User: What surface does this minibinder cover on its target, a ubiquitin-like domain-containing protein from Bilateria?

Target: MVVRSTTMQIFVTGQTLHTLDVSNQDTVLDVKTRIAQLEGLLDCDLVLSCAGISLEDECILSESGVQDKCTLNVTSRLLGGKVHGSLARAGKVRGQTPKVSAT

Starting binder: SDPNISLEEAIARLARFLESLPAEDQAAVADVRAAVRRVGSVREGLEALRRFRAAVRRHPDIFRRHRDETIRINFNYYNLKRRYRQ

Predicted complex (target, then binder):
Amino acid sequence: MVVRSTTMQIFVTGQTLHTLDVSNQDTVLDVKTRIAQLEGLLDCDLVLSCAGISLEDECILSESGVQDKCTLNVTSRLLGGKVHGSLARAGKVRGQTPKVSAT
Amino acid sequence: SDPNISLEEAIARLARFLESLPAEDQAAVADVRAAVRRVGSVREGLEALRRFRAAVRRHPDIFRRHRDETIRINFNYYNLKRRYRQ
Repeated sequence: MVVRSTTMQIFVTGQTLHTLDVSNQDTVLDVKTRIAQLEGLLDCDLVLSCAGISLEDECILSESGVQDKCTLNVTSRLLGGKVHGSLARAGKVRGQTPKVSAT
Repeated sequence: SDPNISLEEAIARLARFLESLPAEDQAAVADVRAAVRRVGSVREGLEALRRFRAAVRRHPDIFRRHRDETIRINFNYYNLKRRYRQ
């Protein structure tokens, strides 16, 4: 009675479309964190929005007007246009030829 | 309304996370731990958070094992950086 948790499905449009099962008691920060994980971004600055309205990290989804089957948008907040999320590539590309790839 | 986390809380969260890392990973964050211990101003707090971001870039395999906390600490940095740019 005091705490009511309902599972719902939301869609989040970022680099790709993400379908998430969430609790209506999850926070906006929880959702942003899952999107950053799914997109492989450890160091990013995301804005989650619903119907064009940006949501604050502390807000609980049920209190933000987010309902089952809602579509949300995530964007990267460009800090002076400096950085695109390159962190996900740090251990993978670059001519670290050596051991992992061929030998 | 607003900004969600105080600088003091963000630094405390970072400090707890660094302490929680396994012993074998502590060398990777030694400079961050030193920076956290020296925080006494907004400038020094933001610097400690920037050093954490640099450690994440140097050691993605470590921080991928701690994805949730790493991401949240970095979100705190961006929120605080915006707050104190004014």

Advisor: It covers a target helix running from Leu29 to Gln37 and the stretch from Leu42 to Leu46, with Asp57 and Arg77 nearby. The patch mixes hydrophobic and acidic side chains. All structures and outcomes here come from computer prediction, with nothing measured in an assay. Each trial is compared with the template, the best design so far.

User: What does D68H do?

Advisor: Predicted binding is stronger. Binder Asp68 hydrogen-bonds to target Gln37, whereas histidine rests against target Thr33. That bond seems dispensable, though the binder also shifts, which obscures the cause. This becomes the template.

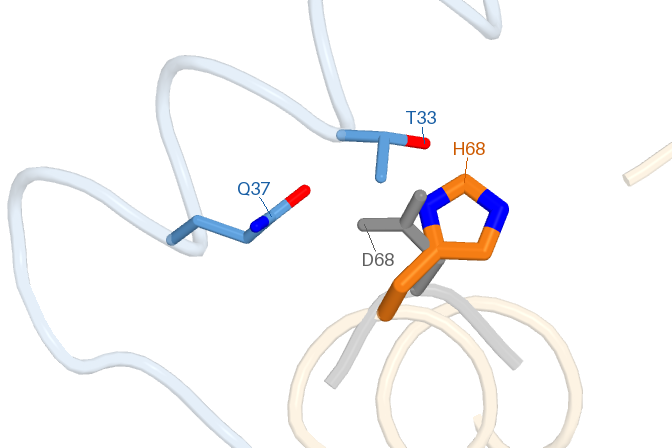
D68H beside Thr33 and Gln37, with the old side chain gray, the new one orange and target residues blue. These views use one predicted model apiece and draw its polar contacts as dashes; a bond that most other predictions lack is treated as absent in the text.

User: And R53K/R72Y/R82E?

Advisor: Predicted affinity is far lower, and no reliable binding arrangement emerges. The binder's Arg53, Arg72 and Arg82 form salt bridges with target Asp43, Asp30 and Asp45, respectively. Lysine shortens one partner, tyrosine is uncharged and glutamate could repel an aspartate, so any of them might contribute.

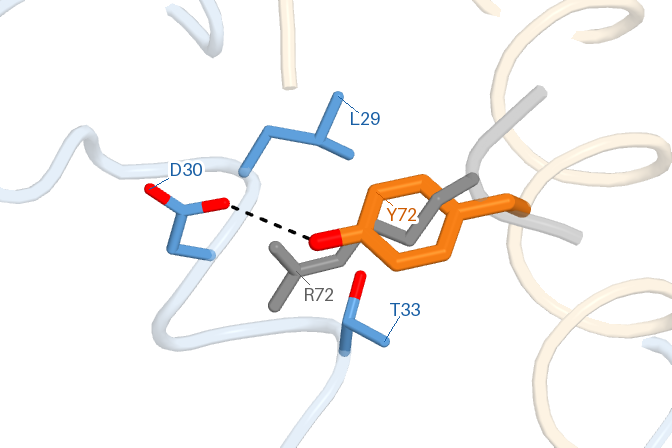
R72Y near target Leu29, Asp30 and Thr33.

User: How does R53N/I71F/R72V fare?

Advisor: It brings a large predicted loss, leaving the binder's placement uncertain. Two salt-bridging arginines go, and binder Ile71, nestled among target Thr33, Ala36, Gln37 and Leu42, becomes a bulky ring. Lost charge and crowding are both plausible causes.

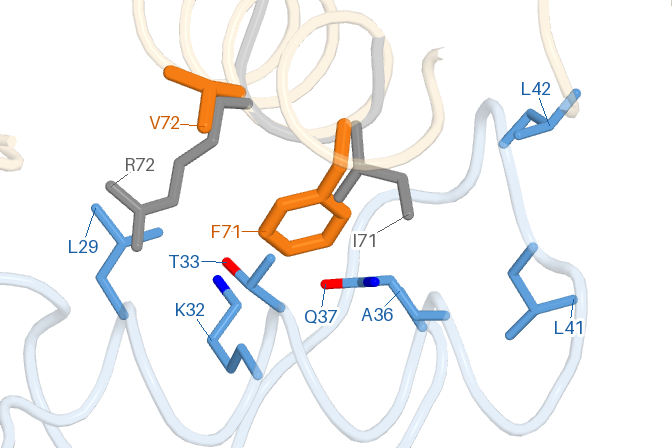
I71F/R72V overlaid on the template's pose, near target Leu29, Thr33, Ala36 and Leu42.

User: What about R53L alone?

Advisor: It is predicted to bind far more weakly, with no dependable pose. Leucine cannot reproduce binder Arg53's salt bridge to target Asp43. This single replacement suggests that the long, charged side chain matters greatly here.

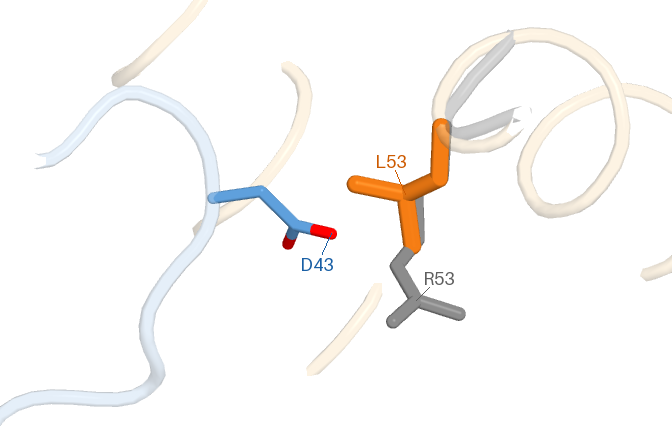
R53L overlaid on the template's pose, beside target Asp43.

User: What happens with P3E/R67A/H68S?

Advisor: Predicted affinity increases, and all three are carried forward. Each actually loosens its own contacts: binder residue 3 with target Asp57 and Glu58, residue 67 with Gln37 and Leu42, and residue 68 with Thr33. Binder Arg72 also loses its Leu29 contact and Thr33 hydrogen bond, and Asn4 its bond to Glu58. However, binder Phe75 now meets target Cys44, and binder Tyr78 reaches target Leu78. Smaller neighbors may let these rings settle better, but no replacement can be credited individually.

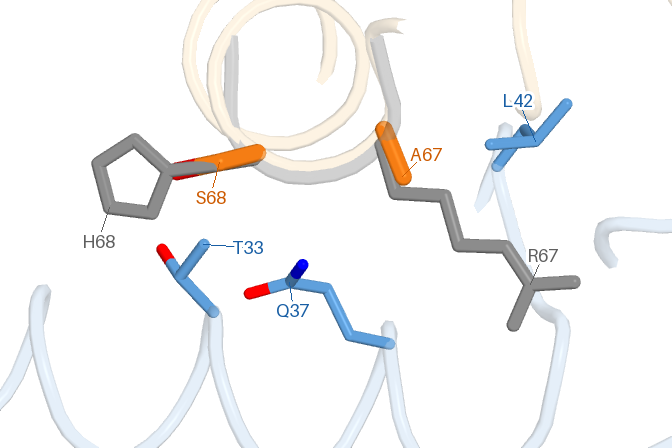
R67A/H68S near target Thr33, Gln37 and Leu42, with the old binder overlaid on the new pose.

User: And S68Q/R72N/N74F?

Advisor: Predicted binding is much weaker, and the binder sits differently. Its Gln68 finds no lasting partner, Asn72 gives up the salt bridge to target Asp30, and Phe74 touches target Asp43 but lacks Asn74's hydrogen bond to the Leu42 backbone. Those polar links may help position the helix.

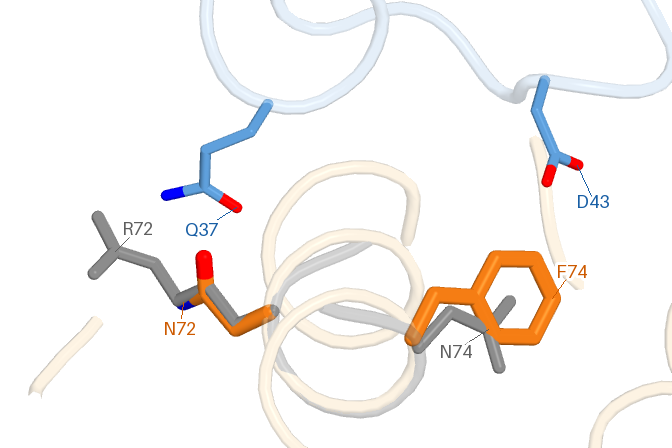
R72N/N74F near target Gln37 and Asp43, with the old binder overlaid on the new pose.

User: What comes of R57M/R64H/S68G?

Advisor: A large predicted loss, without a trustworthy pose. Binder Arg57 pairs with target Asp43, while Arg64 and Ser68 only graze the target. Methionine removes that pairing and glycine may loosen the helix, but their effects cannot be separated.

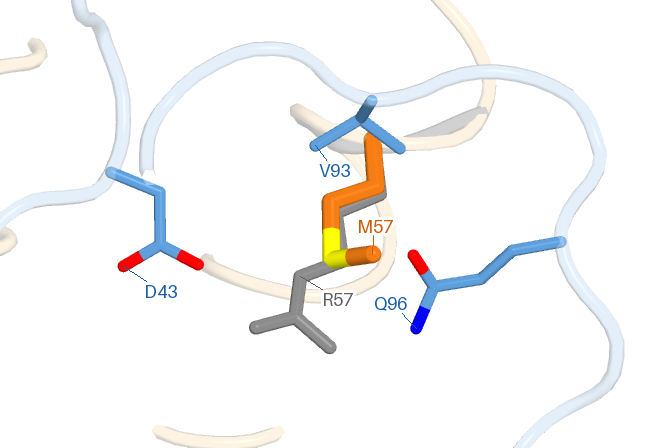
R57M overlaid on the template's pose, near target Asp43, Val93 and Gln96.

User: How about E44D?

Advisor: Predicted affinity is about the same, so the template stays. Neither side chain at binder position 44 holds a target contact. The pose shifts and binder Arg57 loses its bridge to target Asp43, suggesting that this bridge is expendable.

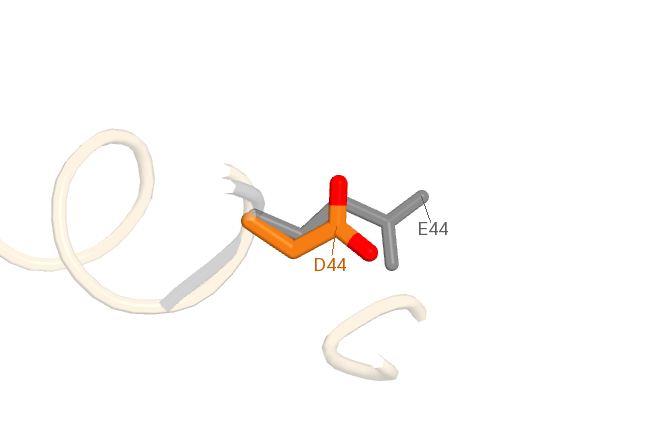
E44D, with the old binder overlaid on the new pose and no target residue close enough to draw.

User: What does I71V/R72M/Y78F do?

Advisor: Predicted affinity decreases sharply. In the binder, Val71 no longer reaches target Gln37, Met72 cannot pair with Asp30, and Phe78 lacks the hydroxyl that bonds to Asp43. Binder Arg53 also trades its Asp43 salt bridge for a backbone hydrogen bond. The losses probably add up.

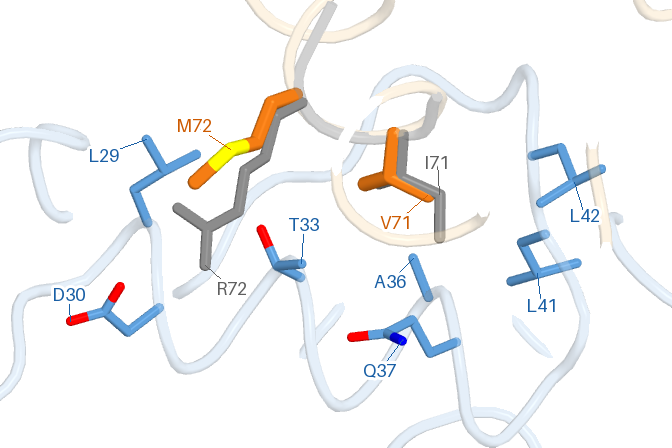
I71V/R72M near target Asp30, Thr33, Ala36, Gln37 and Leu42.

User: And F75Y/Y78M/R85K?

Advisor: Predicted binding is far weaker, and the complex is poorly defined. Binder Phe75 lies among target Leu29, Lys32, Thr33, Cys44 and Leu46, where an added hydroxyl may fit badly. Met78 gives up tyrosine's ring and its bond to target Asp43. Binder Arg85 has no lasting contact, so the aromatic positions are likelier causes.

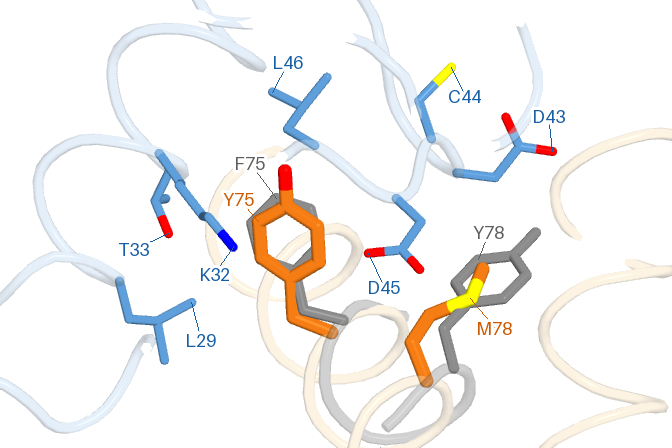
F75Y/Y78M near target Leu29, Lys32 and Asp43 through Leu46.

User: What about R72G?

Advisor: Predicted affinity is lower. Binder Arg72 bridges to target Asp30 and leans on Thr33, and glycine does neither. The arginine appears useful, though glycine's flexibility within a helix could also cost something.

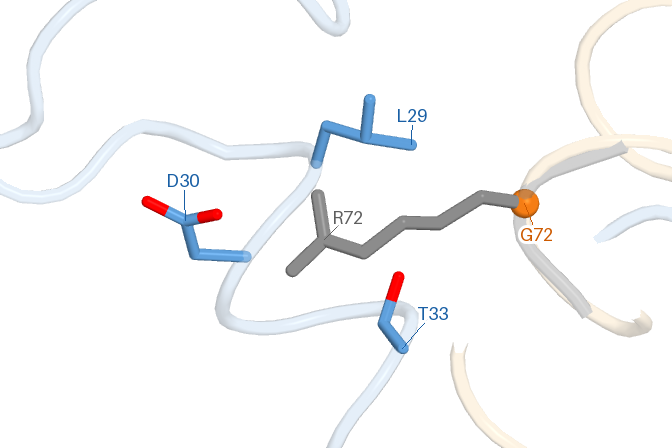
R72G near target Leu29, Asp30 and Thr33.

User: How does R58A/Y78F/R85L compare?

Advisor: It is predicted to bind more weakly. Binder positions 58 and 85 stay clear of the target. Phe78 still lies along target Asp43, Cys44 and Asp45, but loses the Asp43 hydrogen bond and the touch on target Leu78. Binder Thr70 and Phe75 also shed contacts. The missing hydroxyl is a likely cause, though it is not isolated.

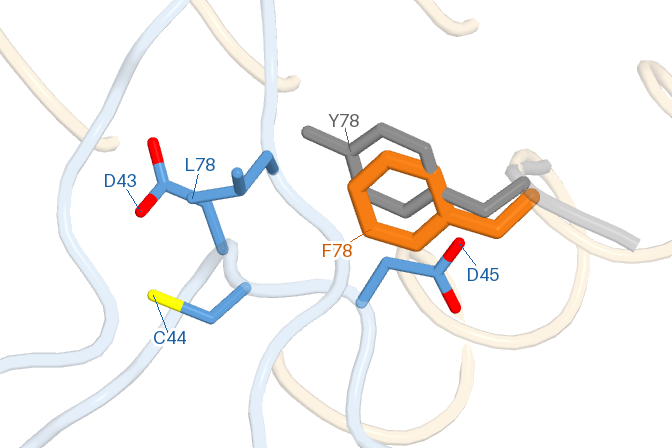
Y78F beside target Asp43, Cys44, Asp45 and Leu78.

User: And R53N/R57M/R82Y?

Advisor: Predicted affinity falls steeply, and no convincing pose remains. The binder loses both arginines facing target Asp43 and the one paired with Asp45. Given R53L, losing Arg53 might suffice, so this says little about Tyr82.

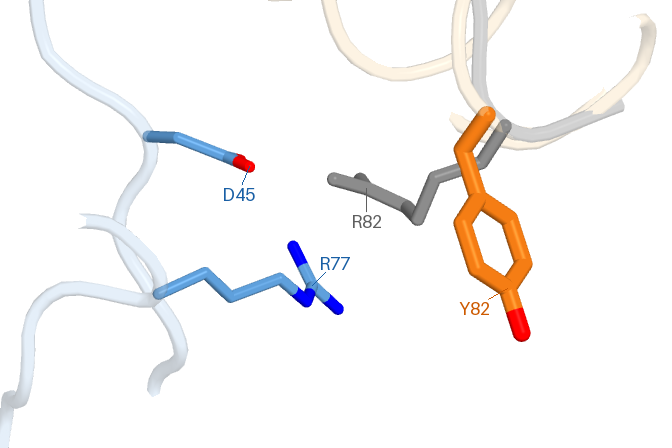
R82Y overlaid on the template's pose, near target Asp45 and Arg77.

User: What happens with N4Q/H66R/Q86I?

Advisor: There is a predicted gain, making this the template. Binder Gln4, longer than asparagine, rests against target Glu58, which Asn4 only brushes. Positions 66 and 86 have no persistent target contact before or after, so the contacts offer only a partial explanation.

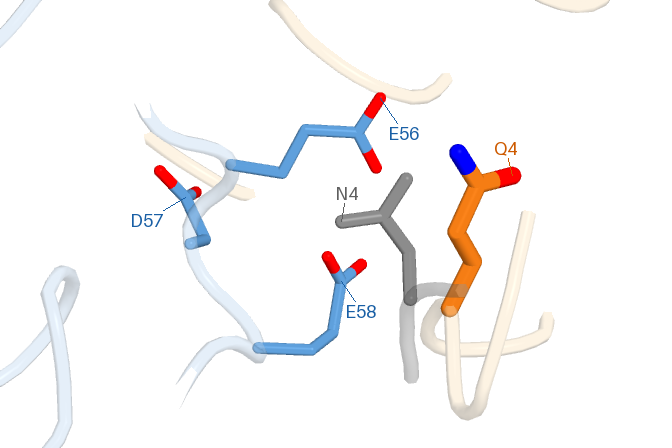
N4Q near target Glu56, Asp57 and Glu58.

User: What does N79H do?

Advisor: Predicted binding is essentially unchanged, and the replacement is not kept. Histidine drops binder Asn79's hydrogen bond to target Asp57, while binder Gln4 and Phe75 lose touch with Glu58 and Thr33, respectively. These contacts seem to contribute little.

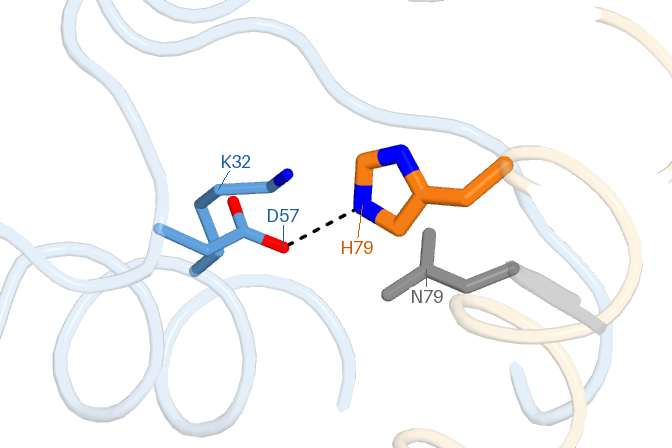
N79H near target Lys32 and Asp57.

User: And S68E?

Advisor: Predicted affinity holds roughly level, so serine stays. Binder Glu68 lies against target Thr33, where serine only skims Thr33 and Gln37. Neither the fuller contact nor the negative charge makes an evident difference.

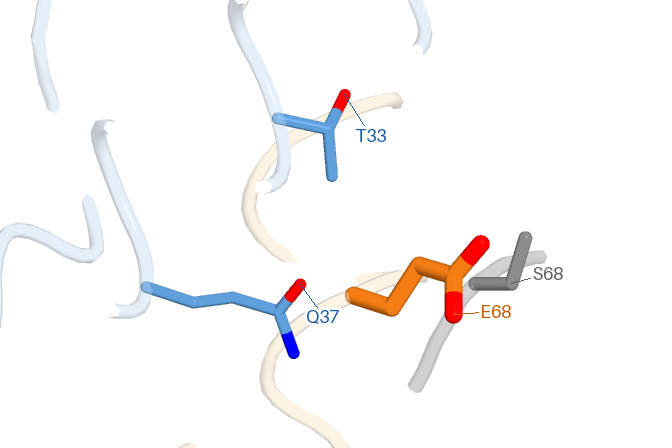
S68E beside target Thr33 and Gln37.

User: How about I71T?

Advisor: Predicted affinity decreases. Binder Thr71 keeps target Ala36 and Leu42 but loses Thr33 and Gln37, and a new hydrogen bond from binder Arg72 to Thr33 does not compensate. The smaller, more polar side chain probably fills this hydrophobic spot less well.

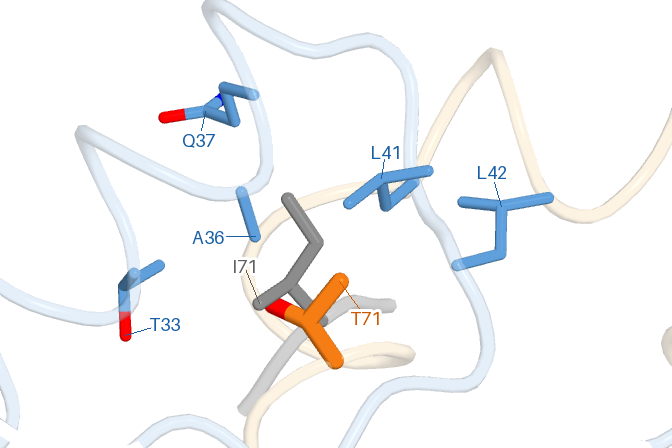
I71T near target Thr33, Ala36, Gln37, Leu41 and Leu42.

User: What comes of E3T/R51L/F63H?

Advisor: Predicted binding is much weaker, with no credible placement. In the template, binder Glu3 touches target Glu58, Arg51 has no regular target partner, and Phe63 just brushes target Leu42. Such light contacts do not explain the result, and a disturbed binder fold is only a possibility.

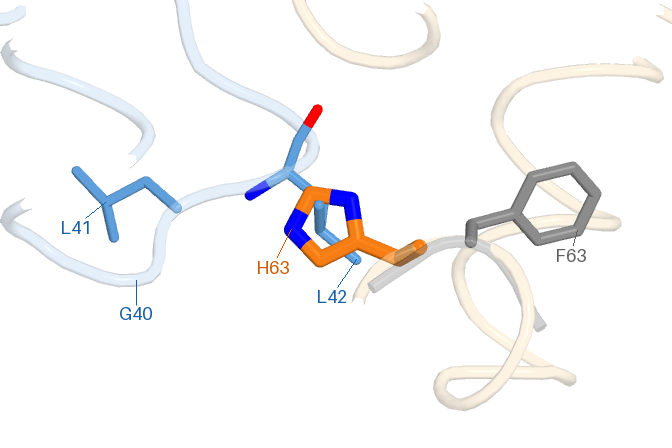
F63H overlaid on the template's pose, near target Gly40, Leu41 and Leu42.

User: Which design is best overall?

Advisor: The one carrying P3E/N4Q/H66R/R67A/D68S/Q86I relative to the start. It is predicted to bind far more tightly than the starting binder, with a confidently modelled interface.

Final binder: SDEQISLEEAIARLARFLESLPAEDQAAVADVRAAVRRVGSVREGLEALRRFRAAVRRHPDIFRRRASETIRINFNYYNLKRRYRI

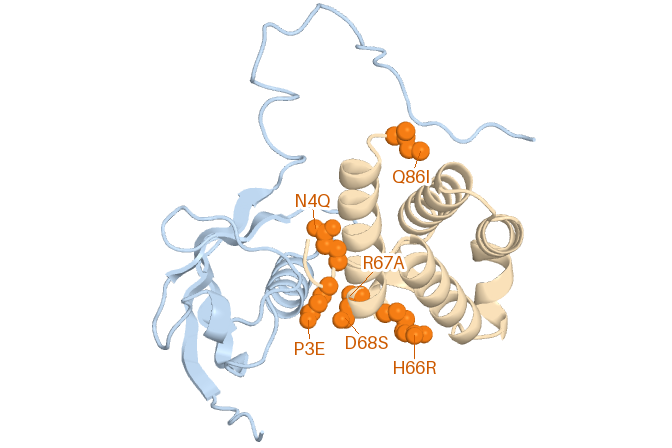
The final complex, with the target pale blue, the binder pale orange and side chains that differ from the start as orange spheres.

User: So what does this target want from a binder?

Advisor: The predictions favor a hydrophobic center flanked by partners for the target's aspartates. Single replacements support binder Arg53 opposite target Asp43, Arg72 opposite Asp30, and a full-sized hydrophobic Ile71 against Ala36 and Leu42.

With less direct support, they favor keeping binder Phe75 near target Leu29 and Leu46, Tyr78 with its hydroxyl on Asp43, Asn74 bonded to the Leu42 backbone, and Arg82 paired with Asp45. The gains come from replacements around this core, and binder positions 44, 68 and 79 tolerate some change. The changes to avoid are stripping charge from the salt-bridging arginines, especially Arg53, making position 71 smaller and polar, and probably altering either central aromatic ring.